# Antibody mutations against a UPF0033 domain-containing protein

The antibody Fv covered a surface made mostly of loops on a UPF0033 domain-containing protein from unclassified Nitrospirota. One loop presented an arginine and a tyrosine and led into a hydrophobic patch, while two other stretches supplied acidic side chains.

Target sequence: MRLDVKPDATVDTRGTYCPMPIVLAKQAIEKLAEGSVLQVFSDDDGVLKDFPDWCARTGHEYLGTVEEDGEYRSLIRRR

Starting Fv: VH: EVQLVESGGVLVKPGGSLKLSCAASGFTFSSSKMSWVRQTPEKRLEWVATILASGRTAYYTDDVKGRFTVSRDNARNNLFLQMSHLRSEDTGIYYCSRDDKKLAPTFWGRGTTLTVSS VL: DIQMTQSPTSLSVSVGETVTITCRISENIYNNLAWYQQKEGKSPQLLVYAASNLEDGVPSRFSGSGSGTQYSLKINSLQSEDFGNYYCQHNVLAPYTFGGGTKVEIK

Predicted complex (target, then binder):
């Protein structure tokens, strides 16, 4: 499962709303080397659309999101 | 109709402990992010704590970390604030609030008054 | 922490006047700014969320504006029921701080 990939960095965006999960994820992933995996925690269900869309626009690889009780854990690989 | 009713505020001496409660009705409590906000005697508003819907994740303002614990009972629609090592600067009206997806608390309870004094 | 500076601290105005309250923030909050009204003896009530969206039931004489690090609440043609305290709050990241408040009172 692609979501069992070990992250190289984590950013916690819980307690924020649009556009903050993207803003914070972008800031964090720009500090990583190509091929590195960023884990993003969030509680805004908009990330289910916004992260895939953002990855499609930027070329980063969206590995997926696990949802549990209104909290989300997403993995994104820098490309 | 959304209702939030806080209770448990009393006079407590410095160093004391107290648990506040908030009874919720009129919405799906278990799906909502909940907060405690206090109002000082000078009328300043101070965010105290927020707890996410599951109850597993909570955030606190710095000056209450280690002294206050927010918790929730989703089966009984109750929000709690356990407070210890109370100080005079903790004096105020404590409100519980329901946050919604509009990025702000949309409903505030009526408040419960805590006084910390010798 | 994100610093919030709300001004003015108080206003003395007459019914029918237009009021503007300003909130300055120490860094970009991406429109994550709310305005609250608190009438004497009552709990705060939401007026505006996400900088410019009026909460359901709030009269259209209220409006929010701004972006980045500066936001304003405007009350056009102030009514007698509008006297009270007004607060801004950001919810970008914890701690979710409030402005210091603005007391709007009758002249």
């Amino acid at each position: 499962m692609r979501l069992d990939v070990k992250p190289d960095a984590t950013v916690d965006t819980r307690g924020t709303y649009c556009p903050m999960p993207i803003v914070l994820a972008k800031q964090a992933i720009e500090k990583l080397a190509e091929g590195s995996v960023l884990q993003v925690f969030s509680d805004d269900d908009g990330v289910l659309k916004d992260f895939p869309d953002w990855c499609a626009r930027t070329g980063h690889e969206y590995l997926g999101t696990v949802e549990e009780d209104g909290e989300y854990r997403s993995l994104i690989r820098r490309r | 109709e959304v209702q939030l009713v806080e209770s448990g505020g009393v006079l407590v001496k410095p160093g004391g402990s107290l648990k506040l409660s908030c009874a919720a009705s009129g919405f799906t409590f278990s799906s909502s992010k909940m907060s405690w906000v206090r109002q000082t005697p000078e009328k300043r508003l101070e965010w105290v704590a927020t707890i996410l819907a599951s109850g597993r994740t909570a955030y606190y303002t710095d000056d209450v970390k280690g002294r206050f614990t927010v918790s929730r009972d989703n089966a009984r629609n109750n929000l709690f604030l356990q407070m210890s090592h109370l100080r005079s600067e903790d004096t105020g009206i404590y409100y519980c609030s329901r946050d919604d997806k509009k990025l702000a608390p949309t409903f505030w309870g009526r408040g419960t008054t805590l006084t910390v004094s010798s | 922490d994100i610093q919030m500076t709300q001004s003015p601290t108080s206003l003395s105005v007459s019914v029918g006047e237009t009021v503007t309250i300003t909130c300055r923030i120490s860094e970009n909050i991406y429109n994550n700014l709310a305005w609250y009204q608190q009438k004497e003896g009552k709990s705060p009530q939401l007026l505006v969320y996400a900088a410019s969206n009026l909460e359901d039931g709030v009269p259209s004489r209220f409006s929010g504006s701004g972006s980045g690090t500066q936001y304003s609440l405007k009350i056009n043609s102030l009514q007698s029921e509008d006297f009270g305290n007004y607060y801004c709050q950001h919810n970008v990241l914890a701690p979710y701080t409030f402005g210091g408040g603005t007391k709007v009172e009758i002249k």

All structures and binding outcomes described here were computed, not measured. Numbering is sequential along each chain, rather than by an antibody scheme. Binder residues are marked heavy or light, and unmarked residues belong to the target.

At the start, heavy Lys33 bridged Tyr17 and Asp43, CDR-H2 lay against Arg14, Asp69 and Glu71, and light Tyr30 covered Pro19, Met20 and Val23.

## Heavy Ala53 to Ile, heavy Ser54 to Gly, light Asn91 to Tyr

Predicted binding was stronger than at the start, making this design the running best. In CDR-H2, heavy Ile53 reached Asp69 and Gly70, although heavy Gly54 gave up a hydrogen bond to Glu71. In CDR-L3, light Tyr91 rested against Tyr17, which asparagine had only grazed. The added packing probably outweighed the lost bond.

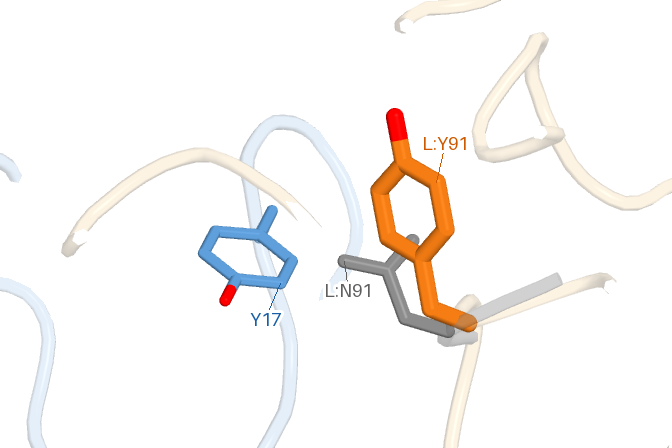
Light Asn91 to Tyr beside Tyr17, with the old side chain gray, the new one orange and the target blue. These views use one predicted model apiece and draw its polar contacts as dashes; a bond that most other predictions lack is treated as absent in the text.

## Heavy Thr57 to Leu, light Tyr30 to Asn

This pair made predicted binding far weaker and was dropped. Heavy Leu57 lay against Arg14 but lacked threonine's hydroxyl for hydrogen bonding to Arg14 and Glu71. In CDR-L1, the smaller light Asn30 kept Pro19 and Met20 but missed Val23.

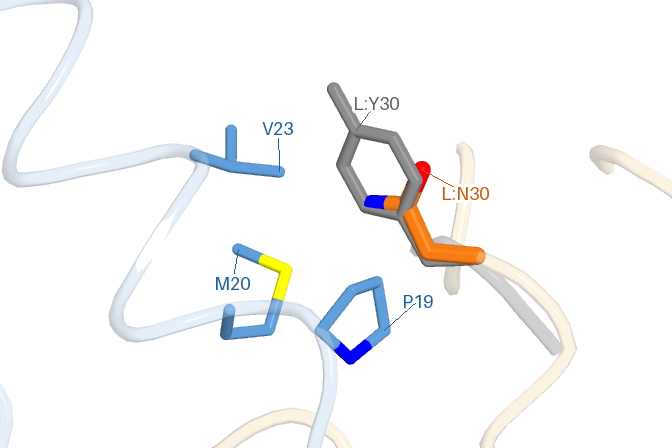
Light Tyr30 to Asn beside Pro19, Met20 and Val23.

## Heavy Lys33 to His, Thr57 to Ser and Lys102 to Phe

Predicted binding was much weaker than for the running best. The complex could not be placed reliably, so the new contacts were unknown. In CDR-H1, the shorter, mostly neutral histidine may have been unable to replace lysine's salt bridge to Asp43.

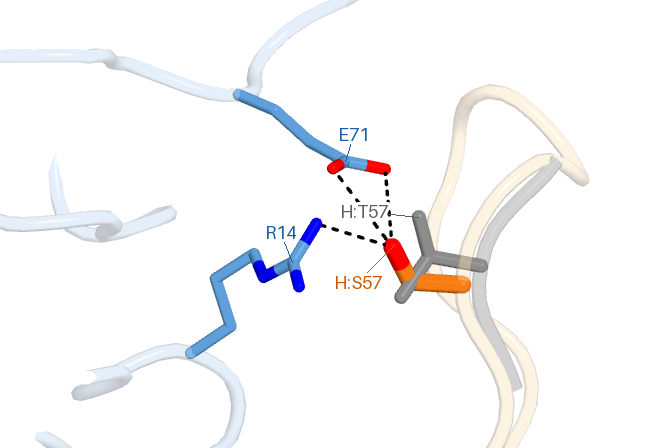
Heavy Thr57 to Ser with Arg14 and Glu71.

## Heavy Leu52 to Met, light Tyr30 to Lys

The running best stood, as predicted binding weakened sharply. Heavy Met52 retained Asp43 and Glu71 but lost leucine's packing against Arg14, and light Lys30 lost Val23. Flexible chains may have filled these sites less well than a branched chain and a ring.

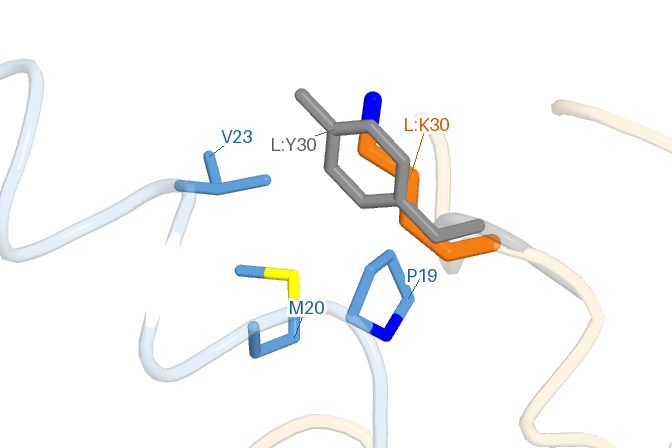
Light Tyr30 to Lys near Pro19, Met20 and Val23.

## Heavy Tyr59 to Ser, light Tyr91 to Asp

Replacing both tyrosines left predicted binding far weaker. Heavy Ser59 in CDR-H2 no longer reached Arg14, and light Asp91 only brushed Gly15 and Tyr17. Either missing ring could have accounted for the loss.

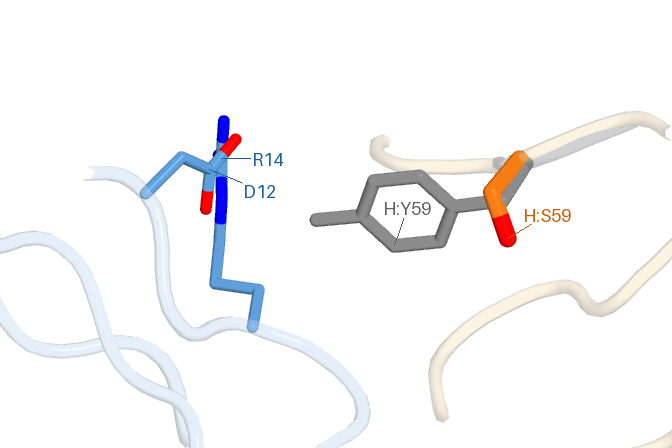
Heavy Tyr59 to Ser with Asp12 and Arg14.

## Heavy Lys33 to Gln, light Val92 to Ser

Predicted binding was weaker, and neither mutation was kept. Neutral heavy Gln33 lost the Asp43 salt bridge and the Tyr17 hydrogen bond. Light Ser92 stayed against Met20 and added a backbone hydrogen bond with Tyr17, while heavy Lys101 engaged Thr16 and Asp43, apparently without fully compensating.

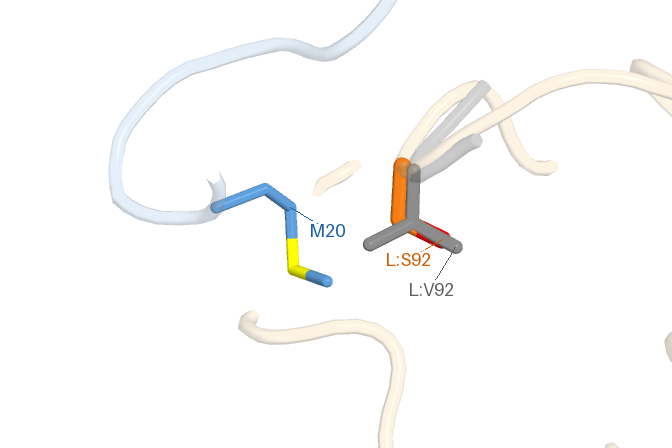
Light Val92 to Ser next to Met20.

## Heavy Ala104 to Gly, light Ala94 to Tyr

With stronger predicted binding, this design became the running best. Light Tyr94 in CDR-L3 settled against Gly15, where alanine had made no lasting contact. Glycine leaves its backbone accessible to a flat ring, which plausibly helped. Heavy position 104 in CDR-H3 only skimmed Tyr17 before and after, and heavy Arg56 lost a salt bridge to Glu68.

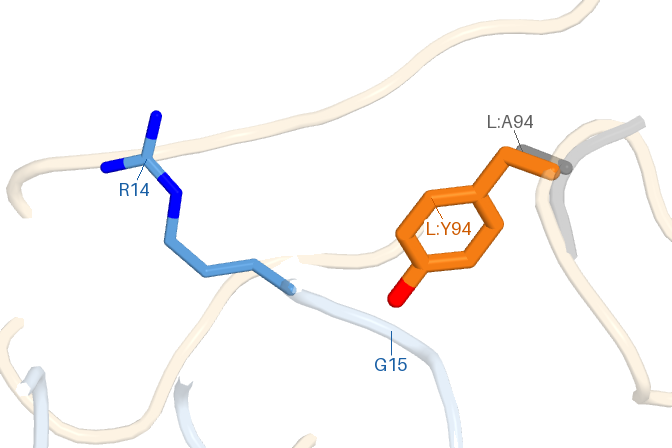
Light Ala94 to Tyr beside Arg14 and Gly15.

## Heavy Leu52 to Gly, light Tyr94 to Asn

Against the new running best, predicted binding was far weaker. Without a side chain, heavy Gly52 lost Arg14, Asp43 and Glu71, while light Asn94 made only glancing contact with Arg14 and Gly15. New polar contacts to Asp45 and Cys18 came alongside lost hydrogen bonds to Tyr17 and Asp12.

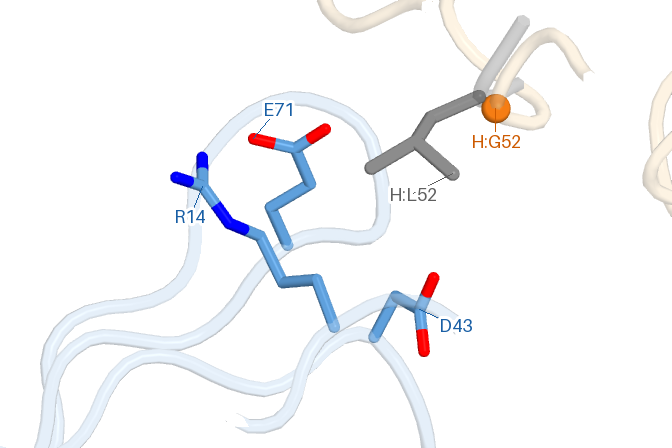
Heavy Leu52 to Gly with Arg14, Asp43 and Glu71.

## Heavy Ser30 to Arg, heavy Lys33 to Pro, light Tyr96 to Arg

Together these weakened predicted binding. Heavy position 30 remained off the interface, and light Arg96 preserved the hydrogen bond to the Gly15 backbone. The likelier cause was heavy Pro33, which abandoned Tyr17 and Asp43, though heavy Tyr59 also stopped packing against Arg14.

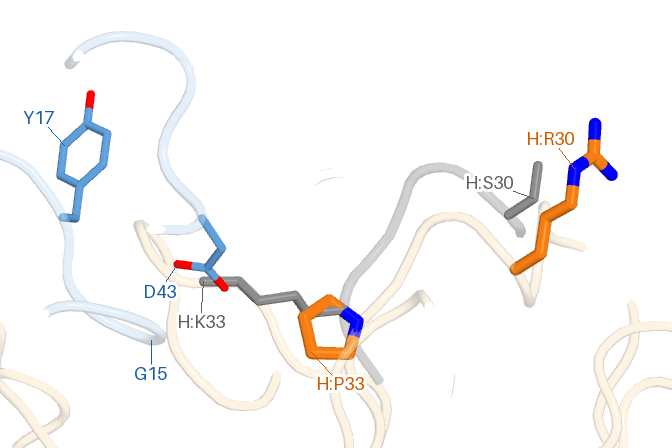
Heavy Lys33 to Pro and Ser30 to Arg, with Gly15, Tyr17 and Asp43.

## Heavy Leu52 to Met, light Tyr91 to Asp

Much weaker predicted binding followed. As in earlier designs, methionine lost Arg14 and aspartate lost the packing against Tyr17. Fresh CDR-H3 contacts with Tyr17 and Asp43 seemed a poor substitute.

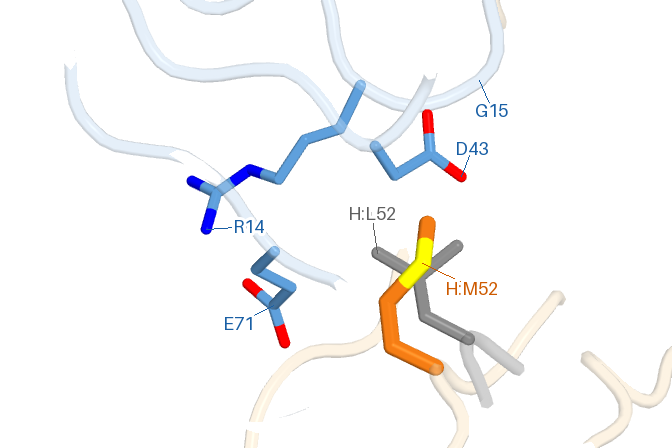
Heavy Leu52 to Met among Arg14, Gly15, Asp43 and Glu71.

## Heavy Gly54 to Ser, light Tyr91 to Arg, light Val92 to Leu

This design was predicted to bind far more weakly. Heavy Ser54 recovered its Glu71 hydrogen bond and light Leu92 still met Met20, but light Arg91 left Tyr17. Heavy Lys33 also lost its bond to Tyr17, suggesting a wider disturbance around that ring.

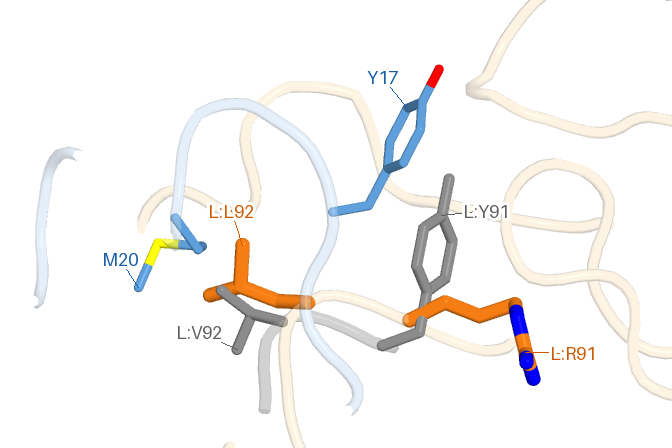
Light Val92 to Leu and Tyr91 to Arg, with Tyr17 and Met20.

## Heavy Arg56 to Asn, Thr57 to Arg and Gly104 to Lys

Predicted binding came out far weaker. Heavy Arg57 formed a salt bridge with Glu71 but brought positive charge close to Arg14, a likely source of repulsion. Heavy positions 56 and 104 had little or no contact in either design.

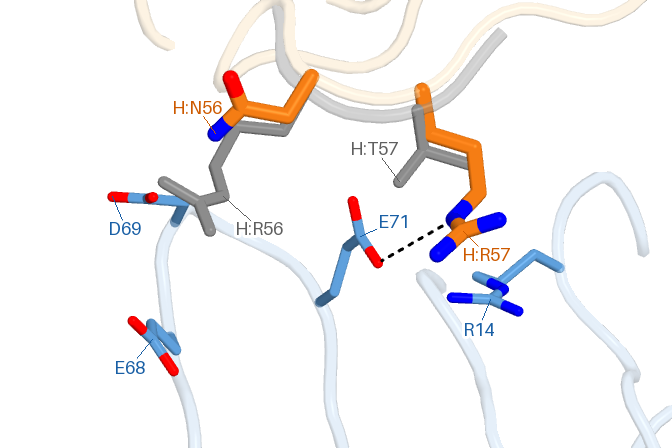
Heavy Thr57 to Arg and Arg56 to Asn near Arg14, Glu68, Asp69 and Glu71.

## Heavy Leu52 to Arg and Asp99 to Met

These mutations greatly weakened predicted binding. Heavy Arg52 also paired with Glu71 while approaching the like-charged Arg14, and it gave up packing against Arg14 and Asp43. Heavy Lys33, Thr57 and Tyr59 each lost a hydrogen bond. In CDR-H3, heavy position 99 stayed at the fringe of Tyr17.

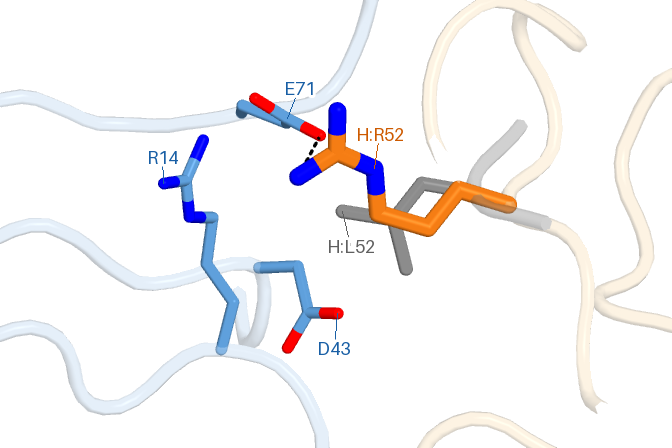
Heavy Leu52 to Arg beside Arg14, Asp43 and Glu71.

## Heavy Leu52 to Val and Arg56 to Trp

The result was much weaker predicted binding. No dependable arrangement of the complex emerged, so contacts could not explain it. Valine may have been too short to span Arg14, Asp43 and Glu71 as leucine had.

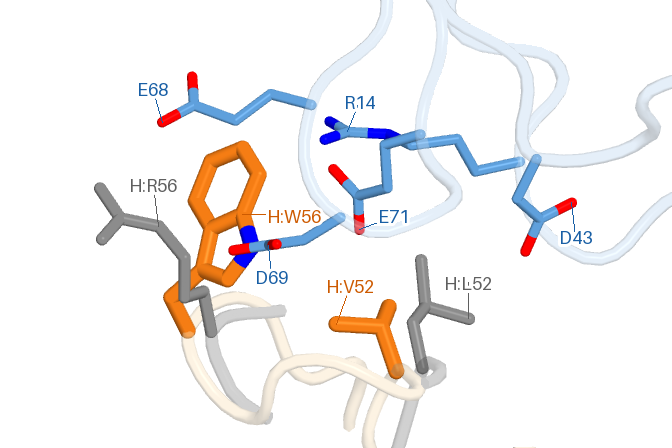
Heavy Leu52 to Val and Arg56 to Trp, with Arg14, Asp43, Glu68, Asp69 and Glu71.

## Heavy Lys33 to Gln, Arg56 to Thr and Tyr59 to Glu

Predicted binding was far weaker, leaving the running best unchanged. The binder's placement was uncertain. Removing two positive charges and adding a negative one probably suited this acidic surface poorly, and the replaced tyrosine had been hydrogen bonded to Asp12 and Arg14.

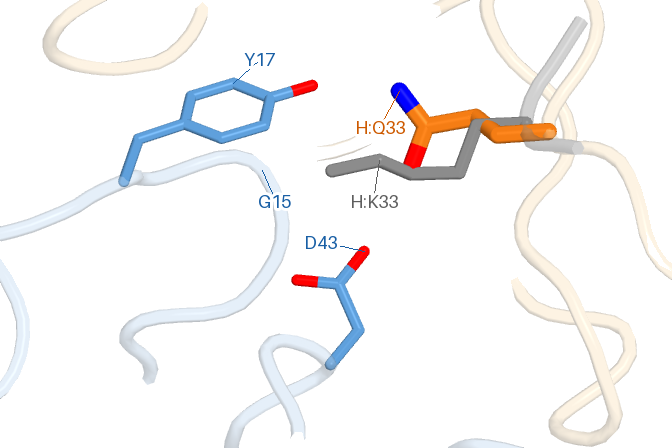
Heavy Lys33 to Gln, laid onto the earlier design's pose, with Gly15, Tyr17 and Asp43.

## Heavy Lys101 to Met and Pro105 to Arg

Predicted binding grew stronger, and both CDR-H3 mutations were kept. Where lysine had made no persistent contact, heavy Met101 lay against Tyr17 and hydrogen bonded to it through its own backbone. Neighbouring heavy Lys102 gained packing against Tyr17 and a salt bridge to Asp44. Heavy position 105 stayed off the target, but removing its proline may have helped reshape the loop.

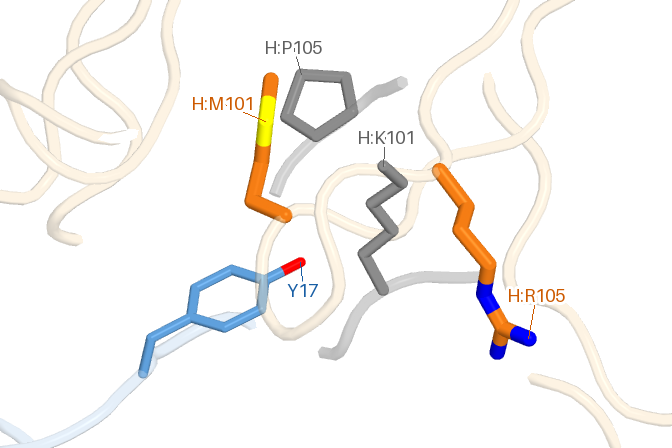
Heavy Lys101 to Met and Pro105 to Arg with Tyr17, the old binder laid onto the new pose.

## The resulting Fv

That last design was the best overall, with far stronger predicted binding than the start. It carried heavy Ile53, Gly54, Met101, Gly104 and Arg105, plus light Tyr91 and Tyr94.

Final Fv: VH: EVQLVESGGVLVKPGGSLKLSCAASGFTFSSSKMSWVRQTPEKRLEWVATILIGGRTAYYTDDVKGRFTVSRDNARNNLFLQMSHLRSEDTGIYYCSRDDMKLGRTFWGRGTTLTVSS VL: DIQMTQSPTSLSVSVGETVTITCRISENIYNNLAWYQQKEGKSPQLLVYAASNLEDGVPSRFSGSGSGTQYSLKINSLQSEDFGNYYCQHYVLYPYTFGGGTKVEIK

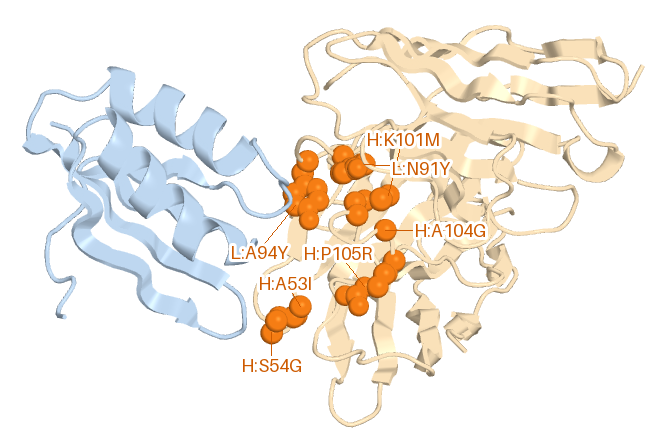
The whole final complex, with the target pale blue, the binder pale orange and side chains that differ from the start as orange spheres.

## What this target wants from a binder

Because mutations always came in groups, preferences at single positions remain inferences. The predictions favored aromatic and hydrophobic packing along the target's Gly15 to Val23 stretch: light Tyr91 and heavy Met101 on Tyr17, light Tyr94 on Gly15, and light Tyr30 across Pro19, Met20 and Val23.

Around Arg14 and Glu71, they favored uncharged side chains, with heavy Leu52 for packing and heavy Thr57 and Tyr59 for hydrogen bonds. Heavy Ile53 extended the packing to Asp69 and Gly70. Positive charge fitted opposite the other acidic residues, with heavy Lys33 at Asp43, heavy Lys102 at Asp44 and Asp45, and heavy Arg56 at Glu68 and Asp69.

The predictions disfavored designs that put arginine beside Arg14, placed a charge at light position 91, replaced heavy Lys33 or Leu52, or removed the tyrosine rings lying against the target.